# Interface substitutions in a minibinder against a Streptomyces gamma-glutamylcyclotransferase

The target is a putative gamma-glutamylcyclotransferase from Streptomyces. Its binding site consists largely of loops, bordered by a strand and helices. The binder has 67 residues and three helices, the first two of which face the site.

Target sequence: MVASSTSPATRARPPHAGRNEAHVPDQHREGEGTPSGRCDRVGSLGEAPEALFVYGTLRCAPVLQGLTGRTPRGVPDSAPGWRVASLAGRIYPGLVPGPGTAAGAVLTDLTPSEWRVLDDFEGQQYELRPLTLTSGRQAVAYVWMVNEAVLPANWDLAIFERDHLAAYVTRFR

Starting binder: PAFFSPADAAYERSLLIDEAERALRRAGTSREEIRELMRALPEIMERRGDGANDDEIRAEFRRLLAQ

Predicted complex (target, then binder):
Amino acid sequence: MVASSTSPATRARPPHAGRNEAHVPDQHREGEGTPSGRCDRVGSLGEAPEALFVYGTLRCAPVLQGLTGRTPRGVPDSAPGWRVASLAGRIYPGLVPGPGTAAGAVLTDLTPSEWRVLDDFEGQQYELRPLTLTSGRQAVAYVWMVNEAVLPANWDLAIFERDHLAAYVTRFR
Amino acid sequence: PAFFSPADAAYERSLLIDEAERALRRAGTSREEIRELMRALPEIMERRGDGANDDEIRAEFRRLLAQ
Repeated sequence: MVASSTSPATRARPPHAGRNEAHVPDQHREGEGTPSGRCDRVGSLGEAPEALFVYGTLRCAPVLQGLTGRTPRGVPDSAPGWRVASLAGRIYPGLVPGPGTAAGAVLTDLTPSEWRVLDDFEGQQYELRPLTLTSGRQAVAYVWMVNEAVLPANWDLAIFERDHLAAYVTRFR
Repeated sequence: PAFFSPADAAYERSLLIDEAERALRRAGTSREEIRELMRALPEIMERRGDGANDDEIRAEFRRLLAQ
């Protein structure tokens, strides 16, 4: 029962999907719109999340535009005790526990439809977890779950923007 | 003839991994099992070196799907 894990009335079943992962290059023609949002990572948290902490490809305006049809406004923030790690074989990062503080931004105005879109495109190797940001704000983030893929190097947003962003966003056509 | 950059190779590798995950999901593989299968990927890539053969990665995922 997909709807039974429903978010609260404030933003029932916010959609989500992360480009960080499984936002698939071959998405759409089969199984597109498949309500695999029924895995309901957002719904399993109980109340609809008010804030999404983004630290990787979702920090890029073209990515947000391609996924949601707009550029949700992000407020800079950071996550102490987390690291934005490079991942073996991937051009996108994972958020994992670590020393230091992970830089990012907070999205607070996602509609339920936008939550579903973002979550539908998140890969199966992430989970949605609560965390406390440097600002004191409570948020959720897509944390990486496959430790064996985590590399010692931190992921570099500027390198992604320079080398991969243009090709990456063609997936949304 | 097309020129192939290291950035293009990294992007293509990342897409192949994403395609493998999608295939596992379409086959009904649970999220937890997908993660377990993905744990083997770094060993495969390390064994192949920097220019790891994409056909070998693809073949390994097909083998895991057949189990």

Initially, binder helix 1 lies across the target's G89–Y92 loop and D163–R171 helical segment, while helix 2 meets target Q124–E127 and M145–E148. All structures here are predicted, and every statement about binding is computed from them rather than measured. Each design is made from the best design so far, and substitutions always refer to the binder.

## Contacts along both binding helices

Design 1 combines I17D and D18M in helix 1, where I17 rests on target G89 and R90, and D18 hydrogen-bonds to target Y92. Predicted affinity decreases sharply relative to the starting binder. The variant cannot be placed reliably on the target. Adding a charge beside the loop and removing a hydrogen bond are both plausible causes.

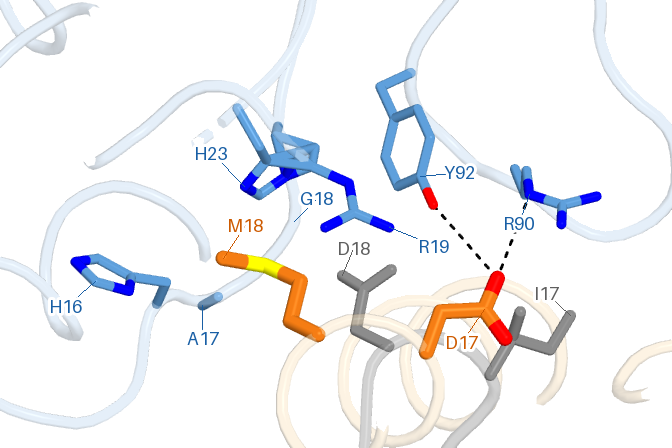
I17D and D18M near target R90 and Y92, with old side chains in gray, new ones in orange and target residues in blue. Here and below, any dashes link polar atoms that lie close in one sampled model; the text counts only contacts that most of the models share.

Design 2 makes R31K and P42A in helix 2. R31 forms a salt bridge with target E127 and a hydrogen bond with target Q124, while P42 only grazes target A88, E148 and A149. The pair seems to hurt modelled binding severely. The binder shifts, and neither new residue holds a stable contact. Lysine may be unable to reproduce the multiple interactions of arginine's guanidinium group.

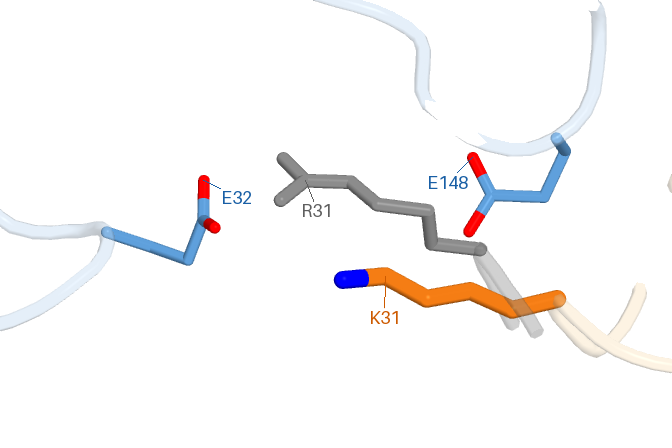
R31K with target E32 and E148, the old binder superimposed on the new pose.

Design 3 introduces A10L and R25K in helix 1 and M45I in helix 2. A10 scarcely reaches the target, R25 contacts target Q124, and M45 lies on target A88 and G89. With these substitutions, predicted binding appears enhanced, and all three are carried forward. L10 covers target G89, R90 and I91, K25 retains its predecessor's contact, and I45 has no consistent partner. Leucine filling space over the loop is a likely explanation, although it is not tested alone.

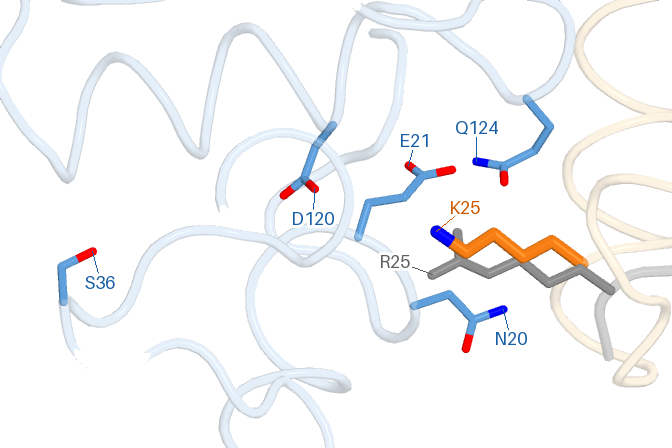
R25K with target D120 and Q124.

Design 4 carries L10F, E21H and L41E. L10 sits on the target's G89–I91 stretch, E21 in helix 1 hydrogen-bonds to target Q125 and the Q124 backbone, and L41 in helix 2 brushes target R90. The variant is predicted to perform far worse than the best design so far. No dependable binding mode emerges, so crowding by phenylalanine, lost glutamate hydrogen bonds and the new charge all remain possible causes.

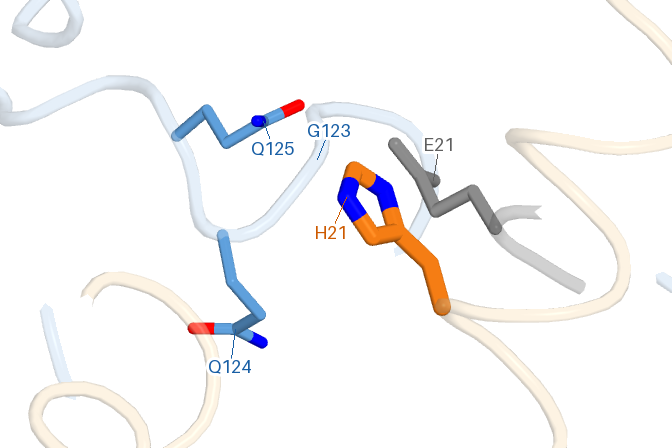
E21H beside target G123, Q124 and Q125.

## The target's C-terminal helix and Q124–E127 segment

Design 5 pairs Y11E with E43Q. Y11 in helix 1 lies against target I91, A167 and R171, whereas E43 in helix 2 has no regular partner. The binder ends up with about the same predicted binding, and neither substitution is kept. E11 touches only target I91, while binder L15 settles against target R171. That adjustment may offset the missing ring.

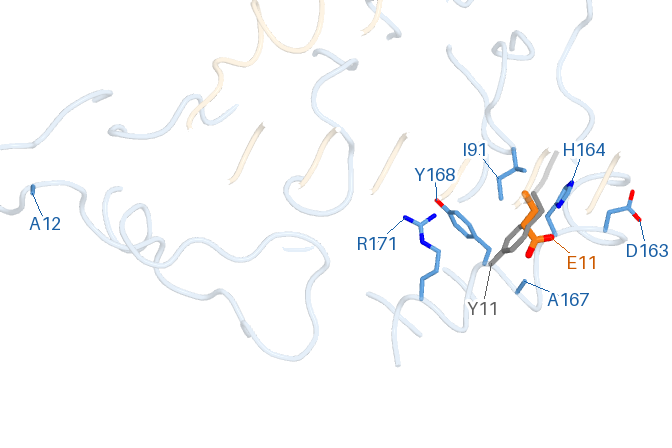
Y11E with target I91, A167, Y168 and R171.

Design 6 places Y11I, L15P and R22H in helix 1. Y11 spans target I91, A167 and R171, while L15 and R22 lightly touch target R171 and E21, respectively. Computed affinity falls steeply from that of the best design so far. The binder's placement becomes uncertain. Proline lacks a backbone amide hydrogen and may disrupt the helix, though the other substitutions could contribute.

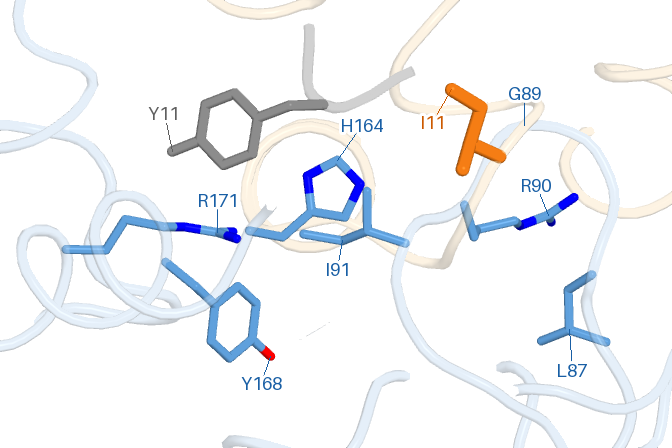
Y11I near target I91, Y168 and R171, the variant superimposed on the earlier design's pose.

Design 7 makes E21T and I34S. E21 hydrogen-bonds to target Q124 and Q125, and I34 in helix 2 leans on target Q124. These substitutions seem to hurt predicted binding. S34 gains a hydrogen bond to target Q125, but T21 makes neither of glutamate's bonds, and binder R31 loses its bond to target Q124. The shorter side chains probably support this polar network less well.

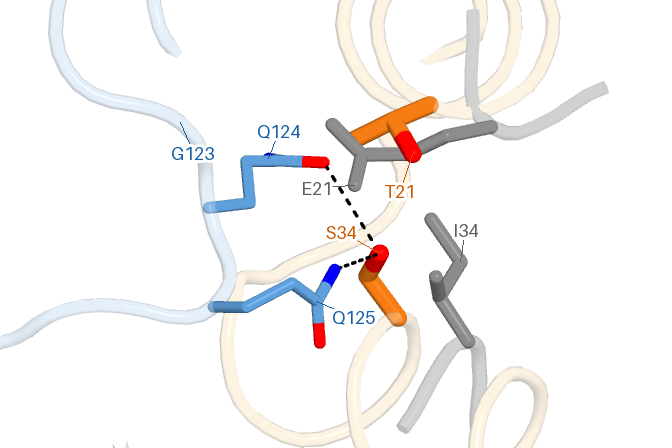
E21T and I34S around target G123, Q124 and Q125.

Design 8 combines Y11L, R31K and D54I. Y11 contacts target I91, A167 and R171, R31 engages target R41, Q124 and E127, and D54 in helix 3 makes no lasting contact. In their presence, modelled binding appears greatly diminished. L11 retains only target I91, and K31 keeps the salt bridge but not the hydrogen bond to target Q124. Together with design 2, this suggests that positive charge alone is insufficient at position 31.

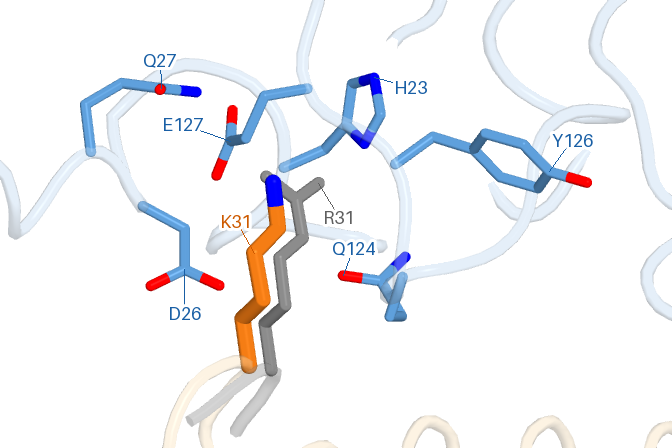
R31K with target Q124, Y126 and E127, the old binder superimposed on the new pose.

Design 9 introduces Y11M, R31L and P42M. Y11 and R31 have the contacts just described, and P42 rests on target A88 and A149. In prediction, the variant performs worse than the best design so far. M11 contacts target I91, A167 and Y168, and M42 contacts target A88 and R90. L31 still touches target Q124 but forms neither of arginine's polar bonds, which may account for part of the decline.

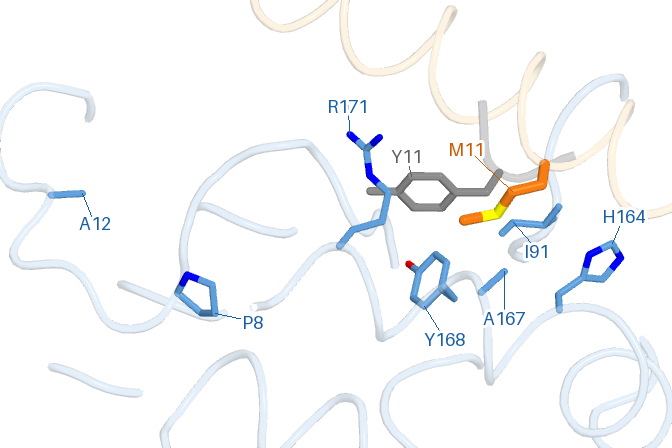
Y11M among target I91, A167, Y168 and R171.

## The target's A88–Y92 loop and its flanks

Design 10 makes S14R and L15M. S14 in helix 1 hydrogen-bonds to the backbone of target G89 and I91, and L15 just reaches target R171. The binder is expected to bind far worse as a result. No reliable complex is obtained. Serine's small size probably permits a close backbone approach that arginine would obstruct.

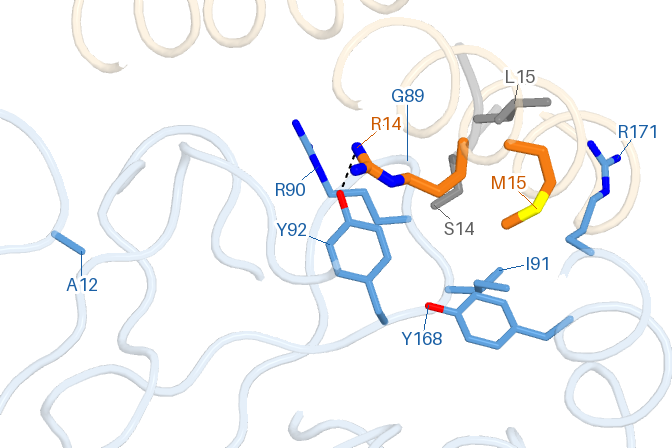
S14R and L15M with target G89–Y92 and R171.

Design 11 carries L15H, L41K and D54S. L15 and L41 make only marginal contact with target R171 and R90, respectively, and D54 has no stable partner. Predicted affinity is roughly maintained, and the best design so far is unchanged. H15 hydrogen-bonds to target R171, while K41 and S54 do not engage the target. An added hydrogen bond need not bring a net gain, perhaps because it replaces bonds to water.

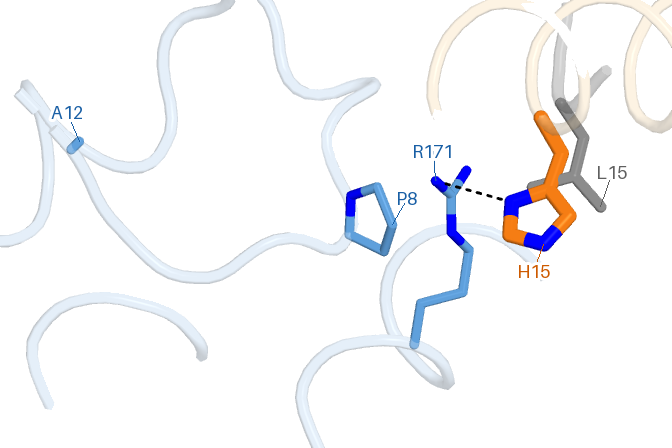
L15H with target P8, A12 and R171.

Design 12 pairs E33R with P42A in helix 2. E33 has no persistent target contact, and P42 lies on target A88 and A149. The pair seems to help computed binding, and both are carried forward. A42 fits against target E148 and A149 as the binder shifts, while R33 stays unengaged. Replacing proline may regularize the helix, although E33R could act through overall charge. The result also points to R31K as the likelier liability in design 2.

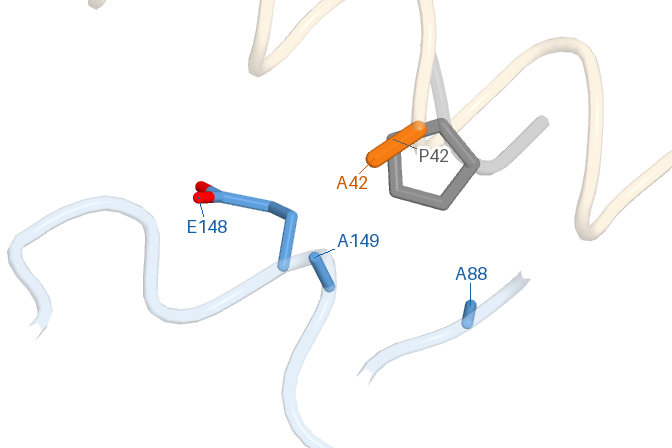
P42A beside target A88, E148 and A149.

Design 13 introduces A7N in helix 1 and M38L and R39L in helix 2. A7 touches target D163, M38 lies on target Q125, and R39 forms a salt bridge with target E148. Predicted binding appears strongly diminished. N7 adds a hydrogen bond to target D163 and both leucines remain in contact, but the salt bridge disappears and binder R13 leaves target G89. These losses may outweigh the new bond.

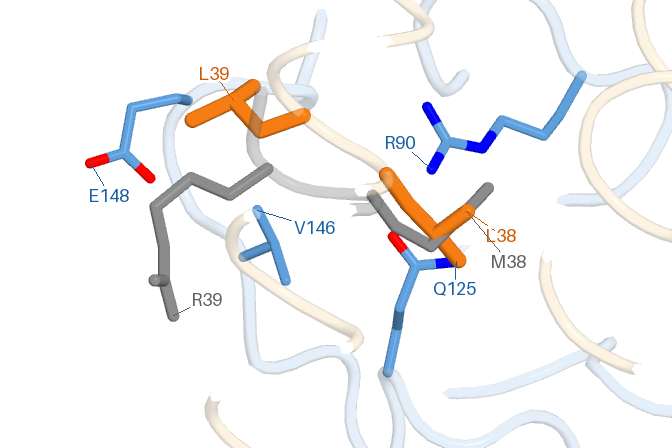
M38L and R39L with target R90, Q125, V146 and E148.

Design 14 makes Y11M and E19F in helix 1. Y11 contacts target I91 and A167 and now hydrogen-bonds to target R171, while E19 lacks a regular partner. The variant is modelled to perform worse than the best design so far. M11 nestles among target I91, H164, A167 and Y168 but loses R171, and F19 finds no stable contact. Since design 5 tolerates losing the tyrosine, these contacts do not fully explain the decline.

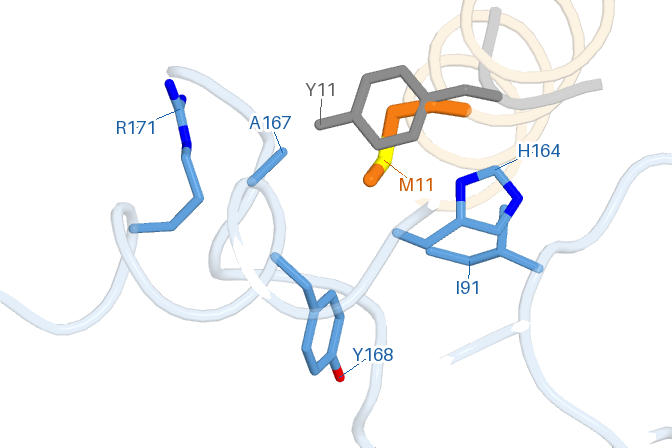
Y11M with target I91, H164, A167, Y168 and R171.

Design 15 combines L10F and R22F. L10 covers target G89–I91, and R22 now rests on target H16. The binder ends up with far weaker predicted binding. F10 keeps the loop contacts and reaches target H164, but F22 disengages and binder Y11 loses its packing against target R171. The larger ring at position 10 may displace its neighbour, though R22F could also be responsible.

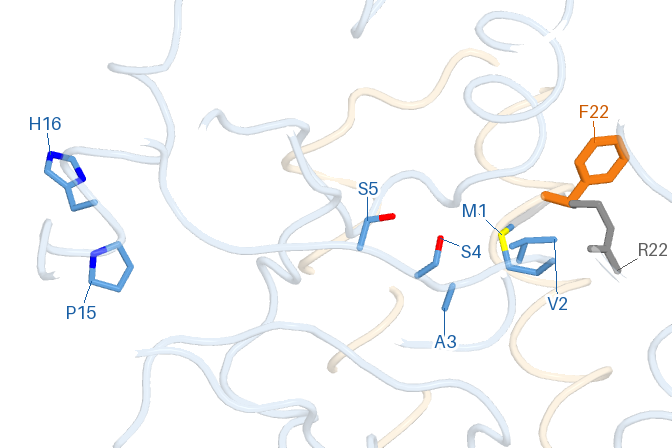
R22F near target M1–S5, P15 and H16.

Design 16 makes I17A and E46Q. I17 lies on target G89 and R90, and E46 in helix 2 has no consistent contact. Predicted affinity increases over the best design so far, and both substitutions are kept. A17 still touches target R90, Q46 hydrogen-bonds to the backbone of target E148, and binder I45 and Q46 both meet target A88. Less bulk at the loop and less negative charge near target E148 may together let the helices seat better.

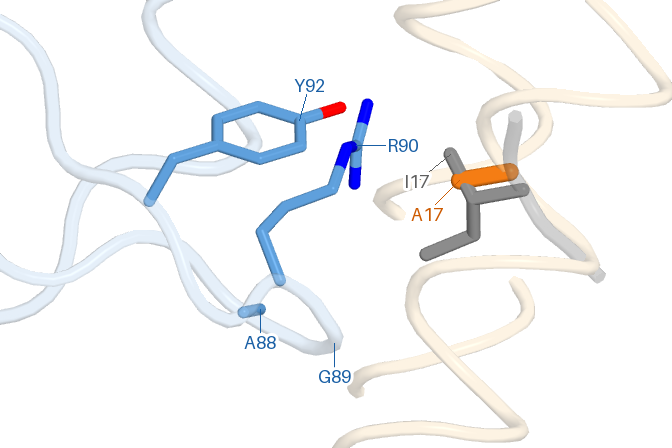
I17A with target A88, G89, R90 and Y92.

## The interface as a whole

Design 16 is the best overall, with far better predicted binding than the starting binder. It carries A10L, I17A, R25K, E33R, P42A, M45I and E46Q, and its interface is modelled with confidence.

Final binder: PAFFSPADALYERSLLADEAERALKRAGTSRERIRELMRALAEIIQRRGDGANDDEIRAEFRRLLAQ

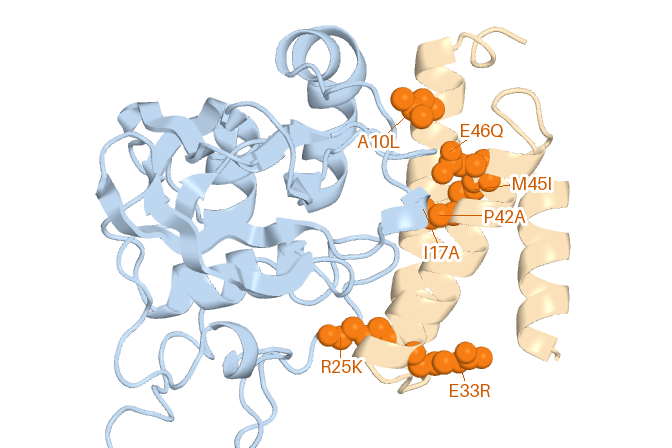
The final complex, with the target in pale blue, the binder in pale orange and side chains that differ from the start as orange spheres.

Because substitutions are always made in groups, preferences at single positions are inferences. On binder helix 1, the predictions favor a close fit to the target's G89–Y92 loop, with leucine at position 10, small residues at 14 and 17, and aspartate at 18 to engage target Y92 and R171. Tyrosine at 11 links that loop to the target's C-terminal helix, although one design with glutamate there is tolerated.

At target Q124–E127, the favored designs retain a polar network from binder E21, R31 and R35, the last of which is never varied. Near target A88, E148 and A149, they keep binder R39 and place alanine at 42 and glutamine at 46. The predictions disfavor designs with bulky residues at 10 or 14, proline at 15, aspartate at 17, or replacements for binder D18, E21, R31 or R39, including the seemingly conservative lysine at 31.